# Antibody loops on thioredoxin: a design review

The target is thioredoxin, and the binder is an antibody Fv with a heavy and a light chain.

Target sequence: MIKVMSPSALEEQTKERALVVFSAPAWCAPCRALKPHVEALSNEVDYPVVDVDIDEAEAIRVMYDVMSVPRIYEFVNGEPVRELKGRTILALRTELAAE

Starting design: VH: DVQLQESGPSLVKPSQTLSLTCSVTGDSIRNFQWSWIRKFPGNRLEYMGYVNVDGSTYYNPSLKSRISITRDTSKNQYYLDLNSVTTEDTATYYCANRRLYYWGQGTLVTVSA VL: DIVLTQSPATLSVTPGNSVSLSCRASQSLSDAFHWYQQKSHESPRLLIKYISQSMSGIPSRFSGSGSGTDFTLSINSVETEDFGMYFCQQFMSYNATFGGGTKLEIK

Co-folded model of the target and the binder:
Amino acid sequence: MIKVMSPSALEEQTKERALVVFSAPAWCAPCRALKPHVEALSNEVDYPVVDVDIDEAEAIRVMYDVMSVPRIYEFVNGEPVRELKGRTILALRTELAAE
Amino acid sequence: DVQLQESGPSLVKPSQTLSLTCSVTGDSIRNFQWSWIRKFPGNRLEYMGYVNVDGSTYYNPSLKSRISITRDTSKNQYYLDLNSVTTEDTATYYCANRRLYYWGQGTLVTVSA
Amino acid sequence: DIVLTQSPATLSVTPGNSVSLSCRASQSLSDAFHWYQQKSHESPRLLIKYISQSMSGIPSRFSGSGSGTDFTLSINSVETEDFGMYFCQQFMSYNATFGGGTKLEIK
Repeated sequence: MIKVMSPSALEEQTKERALVVFSAPAWCAPCRALKPHVEALSNEVDYPVVDVDIDEAEAIRVMYDVMSVPRIYEFVNGEPVRELKGRTILALRTELAAE
Repeated sequence: DVQLQESGPSLVKPSQTLSLTCSVTGDSIRNFQWSWIRKFPGNRLEYMGYVNVDGSTYYNPSLKSRISITRDTSKNQYYLDLNSVTTEDTATYYCANRRLYYWGQGTLVTVSA
Repeated sequence: DIVLTQSPATLSVTPGNSVSLSCRASQSLSDAFHWYQQKSHESPRLLIKYISQSMSGIPSRFSGSGSGTDFTLSINSVETEDFGMYFCQQFMSYNATFGGGTKLEIK
């Protein structure tokens, strides 16, 4: 996965198709449980899977109004177009295939 | 190659609703979040708000509940409704994507009795 | 709201000379800070994104710099096509705000 902390770095990774994972690993147990699944997914897909820690990336958290974690978004052309609800690699594969 | 075009009345009476349409070509409106911006006489720009892909909205607090932004994906259009207008709403109105990378040409709307 | 103060309001320049346009923010910003150009009878055009990243097709004579609260747009060797309005803009989540603009005009 690719870690980003600034709005410009996020746009660079989301110019085309990308997945963006919002997390807070310091205090969010579901985020820590999700991490191996999204890391494995990042090795299967041909587009970036981006890691945003909302405690380190305040400007990004505010920009996208991230009120709860984890959140997974599909981005196209620098904009979020779909939220993914799967929390395992199998669920995520199924969601991505259904598009 | 995204292109935007505003359309609607150029004159609106006070207390009426200002309604504008943005027609989008070159891409599906599903691929962006969409906004309205206005430029007042004297060159002040105001970001009015945007609509998300799921239909949820953000509106500038200065416009409160007077503003409504909606879309129709089947027509590849999105819309501005601004209620209860006054002469202070006289401006050039622009449609744009949320991030303001693509802009329409603008349409002047005059609010006058 | 974040207030962006642009100075000067009007900048008169002889073509070929270089200029700097200033934008000051009321509080420290992230890198989501941008410059727009608007010529007469045209819509605004994004010129520089994220402080210093030139958009495709923008001449190399344009450059942006700054951080925190102080930002600068520089135009080296101004050309006649550069005259018009320049606006700075911050994009903090939902409530994007613009500076009051600098008019670049022929001296």

All structures here are modelled, and all binding effects are predictions computed from those modelled interfaces, not measurements.

## The heavy CDR-H1 and CDR-H2 loops, with light CDR-L3

The first mutant combines heavy Phe32Arg + heavy Val53Thr + light Phe91Pro (residues are numbered sequentially along each chain). Together the substitutions give a predicted gain over the starting design, and all three are carried forward. The direct contacts are kept: heavy residue 32 still lies against target Asn77 and Glu79, heavy residue 53 against Val81, and light residue 91 against Met63. Beside Pro91, the backbone of light Met92 gains a hydrogen bond with the backbone of Met63, while light Ser30 loses its contact with Pro7. Arginine's positive charge probably suits the acidic Glu79 better than a phenylalanine ring does, but this mutant cannot say how the gain divides among the three changes.

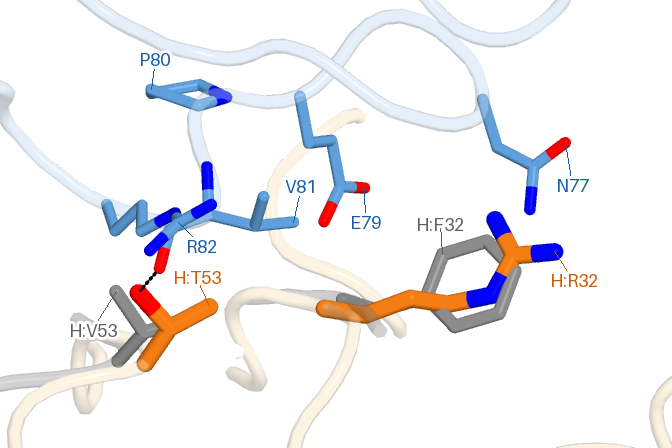
Close-up of heavy Phe32Arg and heavy Val53Thr near target Asn77, Glu79, Pro80, Val81 and Arg82, with the old side chains in gray, the new ones in orange and the target's residues in blue. The close-ups each come from a single predicted structure, whose polar contacts are dashed; the text follows the consensus of the predictions, so the two can differ.

The next mutant is heavy Tyr58Lys, in CDR-H2. It is predicted to stabilize the complex relative to the best design so far, and the substitution is carried forward. Tyr58 has no lasting contact with the target, whereas Lys58 forms a salt bridge with Asp65. Light Tyr94 gives up its own packing against Asp65 in the process. The likely reason for the gain is charge: a positive side chain now meets an acid that the tyrosine left unused.

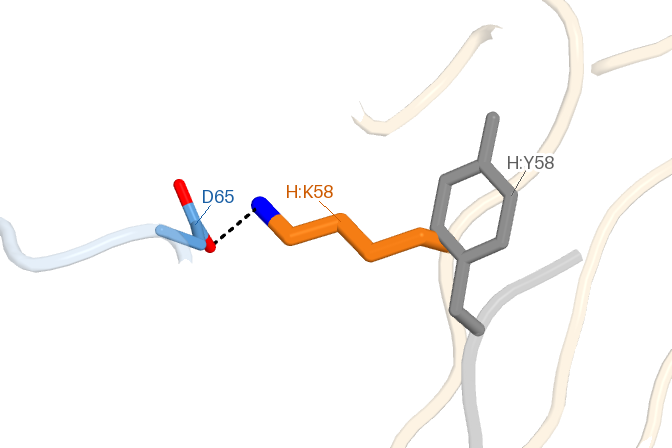
Close-up of heavy Tyr58Lys near target Asp65.

## The heavy CDR-H3 loop, with CDR-H1 and light CDR-L1

The next mutant combines heavy Asn31Val + heavy Arg99His + light Asp31Gln. It shows a large predicted loss, and the best design so far stands. Heavy Asn31 has little to lose, since it only grazes Glu79 and Val81. Heavy Arg99 does far more, with a salt bridge to Glu11, a hydrogen bond to the backbone of Gly78, and packing against Glu11, Gly78 and Glu79. Light Asp31 hydrogen-bonds to Ser8, including its backbone, and packs against it. The model cannot place the new side chains reliably, so their contacts cannot be read. Losing charge at Arg99 and Asp31 may matter, but the three effects cannot be separated.

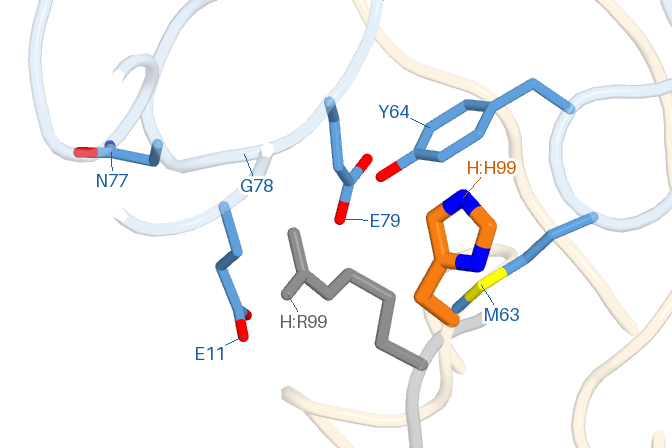
Close-up of heavy Arg99His near target Glu11, Met63, Tyr64, Asn77, Gly78 and Glu79.

The next mutant is heavy Tyr101Phe, in CDR-H3. It brings a predicted loss and is not kept. Tyr101 packs against Glu11 and hydrogen-bonds to it, while Phe101 makes only slight contact there. Phenylalanine lacks the hydroxyl group, which probably accounts for the lost bond. Other contacts shift too: the heavy Gln33 backbone loses its hydrogen bond to Glu79, light Tyr50 loses its bond to Glu11, and light Pro91 leaves Met63. New packing of light Ser30 on Pro7 and light Ala32 on Met63 does not make up for this.

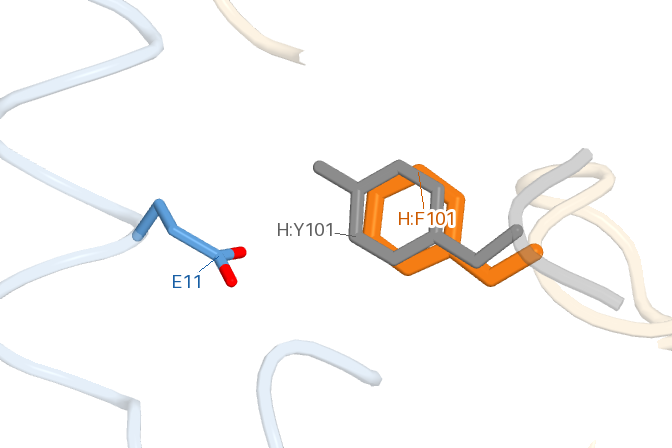
Close-up of heavy Tyr101Phe near target Glu11.

## The light CDR-L3 and CDR-L1 loops

The next mutant is light Pro91Phe, which restores the starting residue in CDR-L3. It is predicted to destabilize the complex, so Pro91 stays. Phe91 still packs against Met63, so its own contact does not explain the result. The visible damage is next door, where light Met92 loses its packing on Ala59 and Val62 and its backbone hydrogen bond with Met63. The bulkier ring may disturb that neighbor. The result also suggests that proline contributes to the first mutant's gain.

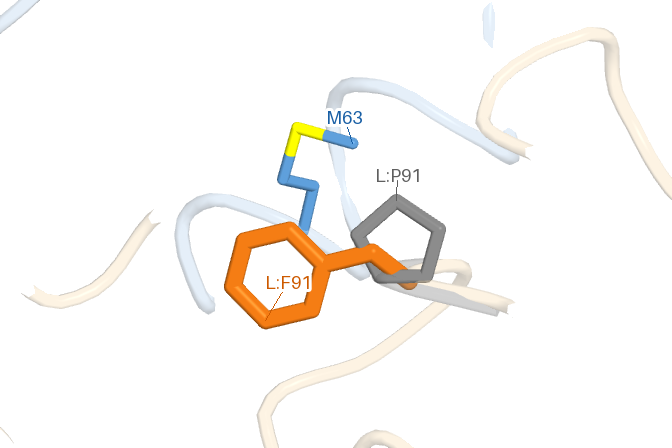
Close-up of light Pro91Phe near target Met63.

The next mutant is light Asp31Asn, in CDR-L1. The predicted loss is large, and the substitution is dropped. Asn31 is almost the same size as aspartate and keeps a hydrogen bond to Ser8, but the bond to the Ser8 backbone and the packing against that residue disappear. The Met92 backbone bond with Met63 is lost as well. The main chemical difference is the missing negative charge, which suggests that this spot depends on it.

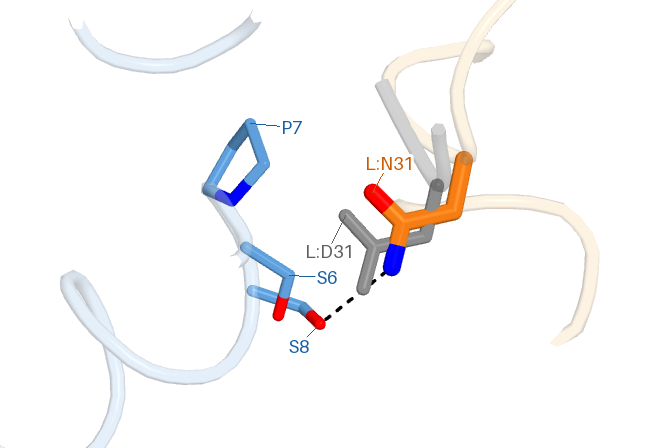
Close-up of light Asp31Asn near target Ser6, Pro7 and Ser8.

The next mutant combines heavy Arg32Gln + light Pro91Phe + light Met92Lys. It carries a predicted loss, and none of the three is adopted. Heavy Gln32 only brushes Glu79, where Arg32 packs against it. Light Phe91 has just a light touch on Met63. Light Lys92 still packs on Val62 but loses Ala59 and the backbone bond with Met63. Heavy Arg99 gains a salt bridge with Glu79, while the heavy Gln33 backbone loses its bond to that residue. Pro91Phe is already unfavorable alone and probably contributes here; the shares of the other two remain open.

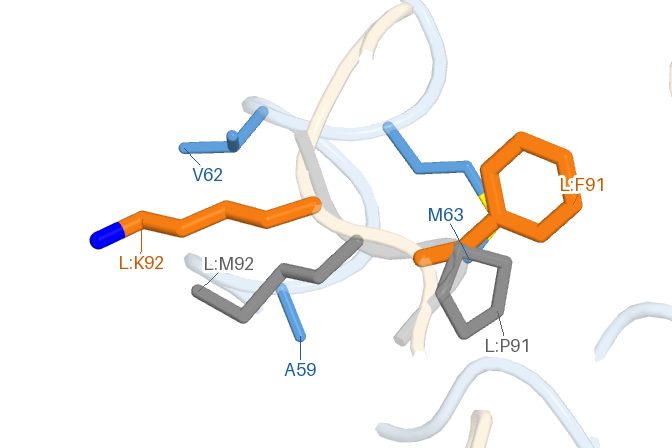
Close-up of light Met92Lys and light Pro91Phe near target Ala59, Val62 and Met63.

## The heavy CDR-H2 and CDR-H3 loops

The next mutant combines heavy Thr53Arg + heavy Asn97Ile + heavy Tyr101Leu. A large predicted loss follows, and the best design so far is unchanged. Arg53 packs against Val81, where Thr53 makes only slight contact with Pro80 and Val81. Ile97 touches Glu79 as lightly as Asn97 does. Leu101 has no lasting contact, so the hydrogen bond and packing of Tyr101 on Glu11 are gone, and heavy Arg99 no longer packs on Gly78. Leucine cannot replace tyrosine's hydrogen bond, a likely part of the loss, though the three changes are not separated here.

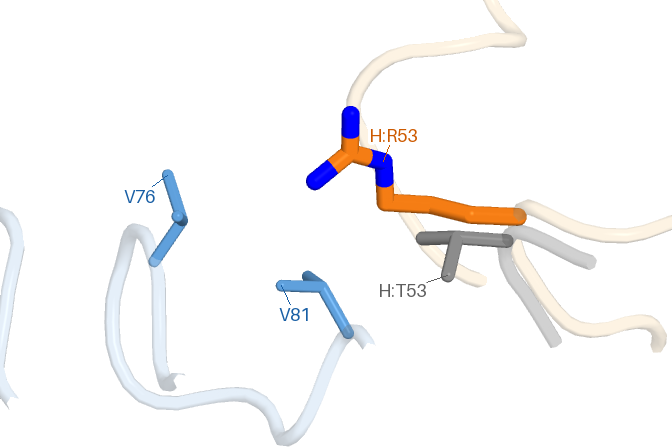
Close-up of heavy Thr53Arg near target Val76 and Val81, with the old binder laid onto the new pose.

## The light CDR-L2 and CDR-L1 loops

The next mutant is light Tyr50Phe, in CDR-L2. Predicted binding is essentially unchanged, and Tyr50 is retained. Phe50 keeps the packing on Pro7, Ser8 and Glu11 but loses the hydrogen bond to Glu11. Heavy Arg99 meanwhile gains a salt bridge with Glu79, which may offset some of that. The simplest inference is that the aromatic ring matters more here than the hydroxyl.

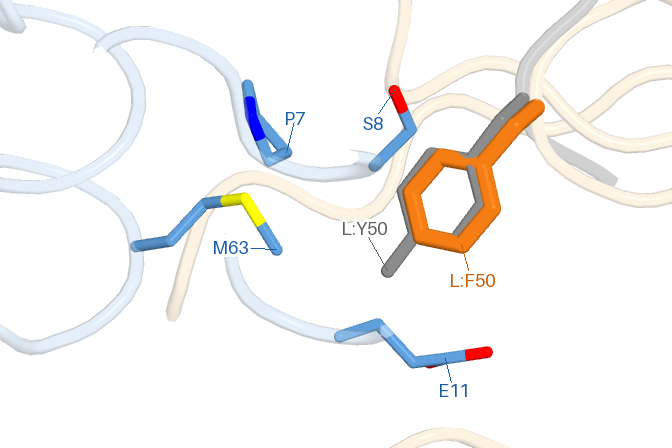
Close-up of light Tyr50Phe near target Pro7, Ser8, Glu11 and Met63.

The next mutant is light Asp31Trp. It is predicted to destabilize the complex strongly, and Asp31 remains. The aspartate's hydrogen bonds to Ser8 and its packing there have no visible replacement, because the model gives no dependable position for Trp31. Tryptophan is large and uncharged, so it probably suits neither the space nor the polarity around Ser8.

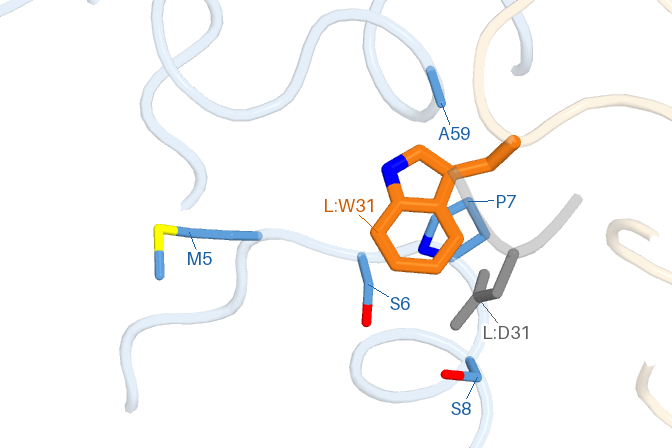
Close-up of light Asp31Trp near target Met5, Ser6, Pro7, Ser8 and Ala59.

The next mutant is light Tyr50Lys. Here too the predicted loss is large, and the substitution is rejected. On paper, a positive charge near Glu11 looks attractive. Yet Tyr50 also packs across Pro7, Ser8 and Glu11, and lysine has no aromatic ring to do so. That is the probable weakness, although the modelled interface is too uncertain to show where Lys50 goes.

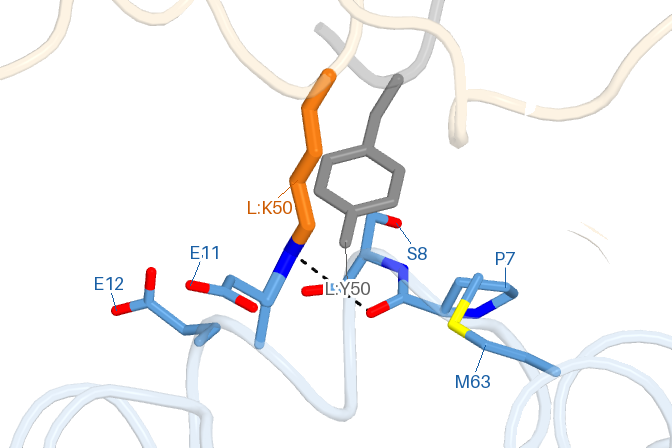
Close-up of light Tyr50Lys near target Pro7, Ser8, Glu11, Glu12 and Met63.

## CDR-H3 again, then light CDR-L3 and CDR-L1

The next mutant is heavy Tyr101Leu on its own. It gives a predicted loss and is not carried forward. Leu101 has no steady contact with the target, so both the packing and the hydrogen bond to Glu11 vanish. Light Ser30 regains Pro7, but the Met92 backbone bond with Met63 is lost. As with phenylalanine, a nonpolar side chain cannot supply the hydrogen bond to Glu11, which plausibly explains the result.

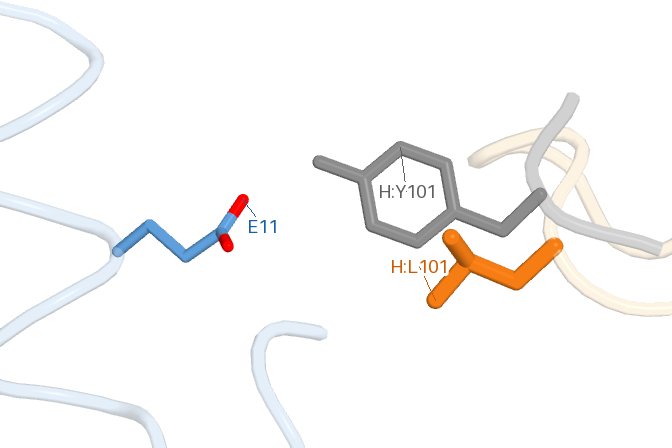
Close-up of heavy Tyr101Leu near target Glu11.

The next mutant combines light Ala32Gly + light Pro91Ile + light Ser93Thr. The combination shows a large predicted loss, and the best design so far holds. Gly32 loses the packing of Ala32 on Pro7. Ile91 still packs against Met63, and Thr93 packs on Val62, where Ser93 only grazes it. Between them, however, Met92 loses its packing on Val62 and its backbone bond with Met63. A disturbed Met92 is a reasonable suspect, but no single substitution can be blamed.

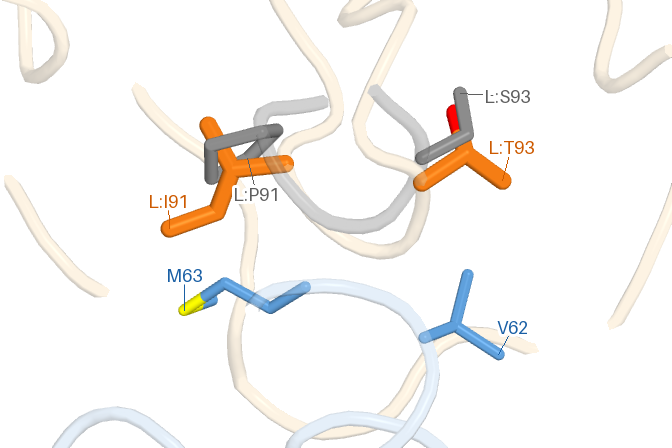
Close-up of light Pro91Ile and light Ser93Thr near target Val62 and Met63.

The next mutant is light Met92Tyr, in CDR-L3. It brings a predicted gain, and Tyr92 joins the best design so far. The new side chain packs on Ala59 and Val62 as methionine does, and the backbone bond with Met63 is intact. Light Ala32 loses its packing on Pro7. The listed contacts therefore do not explain the improvement; a broader aromatic surface over Ala59 and Val62 is one possibility.

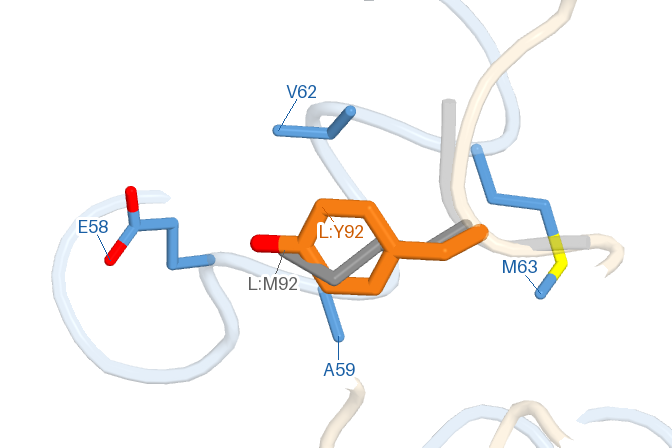
Close-up of light Met92Tyr near target Glu58, Ala59, Val62 and Met63.

The next mutant is light Ala32Ile, in CDR-L1. It suffers a large predicted loss, and Ala32 stays. Ile32 actually packs on Pro7, where alanine touches Pro7 and Met63 only lightly, and light Ser93 gains packing on Val62. But Pro91 loses Met63, and so does the backbone of Tyr92. The extra bulk probably costs more around Met63 than it earns at Pro7.

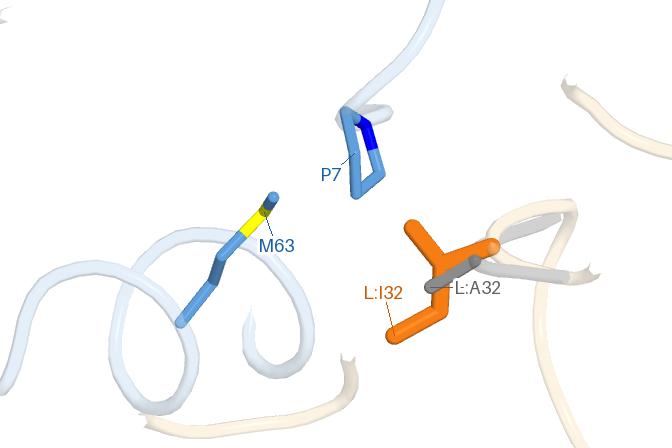
Close-up of light Ala32Ile near target Pro7 and Met63.

## Heavy and light loops around Glu11 and Ser8

The next mutant combines heavy Arg32Lys + light Asp31Pro + light Tyr50Leu. It is predicted to destabilize the complex by a large margin, so all three are left out. At stake are Arg32's packing on Glu79, Asp31's hydrogen bonds to Ser8, and Tyr50's packing and hydrogen bond at Glu11. None of the replacements can be located with confidence. Proline removes the charge at light 31 and leucine the aromatic ring at light 50, both likely handicaps; the effect of Arg32Lys cannot be judged.

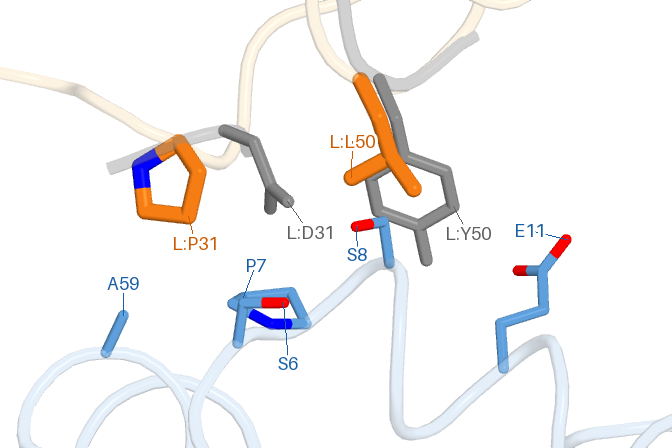
Close-up of light Tyr50Leu and light Asp31Pro near target Ser6, Pro7, Ser8, Glu11 and Ala59, with the variant laid onto the earlier design's pose.

The next mutant combines heavy Arg99Asn + light Asp31Tyr + light Tyr92Leu. Again there is a large predicted loss, and nothing is carried forward. Arg99 has a salt bridge with Glu11, a hydrogen bond to the backbone of Asn77, and packing on Gly78 and Glu79. The model offers no trustworthy replacement for these, for Asp31's grip on Ser8, or for Tyr92's contacts. Losing the charge at Asp31 is a likely contributor, but the other shares are unknown.

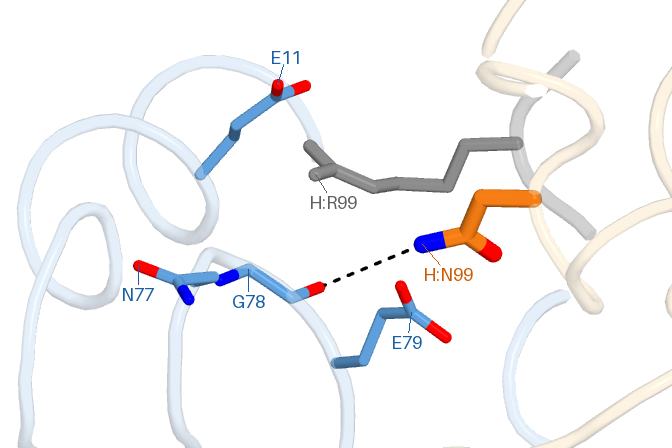
Close-up of heavy Arg99Asn near target Glu11, Asn77, Gly78 and Glu79.

The next mutant is heavy Arg99Tyr. It leaves predicted binding about level, and Arg99 is kept. Tyr99 gives up the salt bridge with Glu11, the bond to the Asn77 backbone and the packing on Gly78, and heavy Gln33 loses Pro80. In exchange, Tyr99 packs on Met63 while staying against Glu79. Aromatic packing may thus compensate for the lost charge.

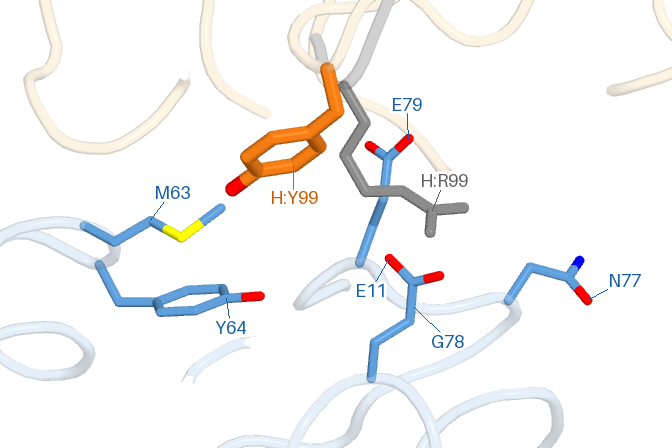
Close-up of heavy Arg99Tyr near target Glu11, Met63, Tyr64, Asn77, Gly78 and Glu79.

## The overall best design

The overall best is the mutant that added light Met92Tyr. It differs from the start by heavy Phe32Arg + heavy Val53Thr + heavy Tyr58Lys + light Phe91Pro + light Met92Tyr, and its predicted gain over the start is large.

Final design: VH: DVQLQESGPSLVKPSQTLSLTCSVTGDSIRNRQWSWIRKFPGNRLEYMGYVNTDGSTKYNPSLKSRISITRDTSKNQYYLDLNSVTTEDTATYYCANRRLYYWGQGTLVTVSA VL: DIVLTQSPATLSVTPGNSVSLSCRASQSLSDAFHWYQQKSHESPRLLIKYISQSMSGIPSRFSGSGSGTDFTLSINSVETEDFGMYFCQQPYSYNATFGGGTKLEIK

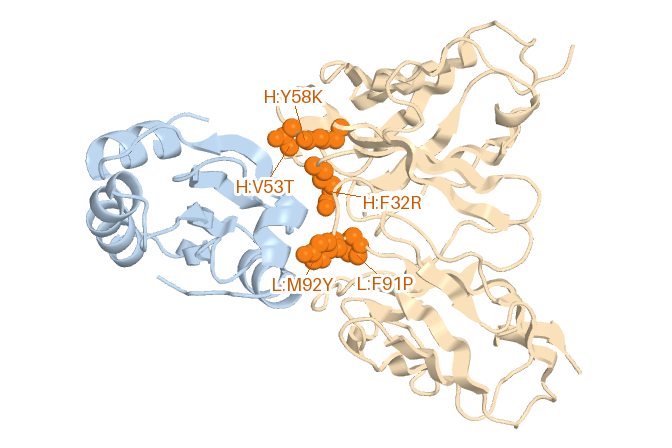
The whole final complex, with the target in pale blue, the binder in pale orange and the side chains that differ from the start as orange spheres.

## What this target wants from a binder

The predictions favor a binder that answers thioredoxin's acids with matching chemistry and packs closely around Pro7 and Met63.

On the heavy chain, position 58 favors a positive side chain to pair with Asp65. Position 101 favors tyrosine, which both packs on Glu11 and hydrogen-bonds to it; phenylalanine and leucine each lose out alone. Position 99 is more flexible: arginine and tyrosine are predicted to be about equal, while histidine and asparagine appear only in failed combinations. Arg32 and Thr53 belong to a successful combination, but their separate worth is untested.

On the light chain, position 31 favors aspartate at Ser8. Asparagine and tryptophan both fail badly alone, so avoid removing the charge. Position 50 favors an aromatic ring over Pro7, Ser8 and Glu11; phenylalanine is tolerated, lysine is not. Position 32 favors a small alanine over a bulky isoleucine, with glycine unresolved. Position 91 favors proline over phenylalanine, and position 92 favors tyrosine over methionine. Around these last two, the safest course is to preserve the backbone hydrogen bond with Met63, which is missing in many of the weaker mutants.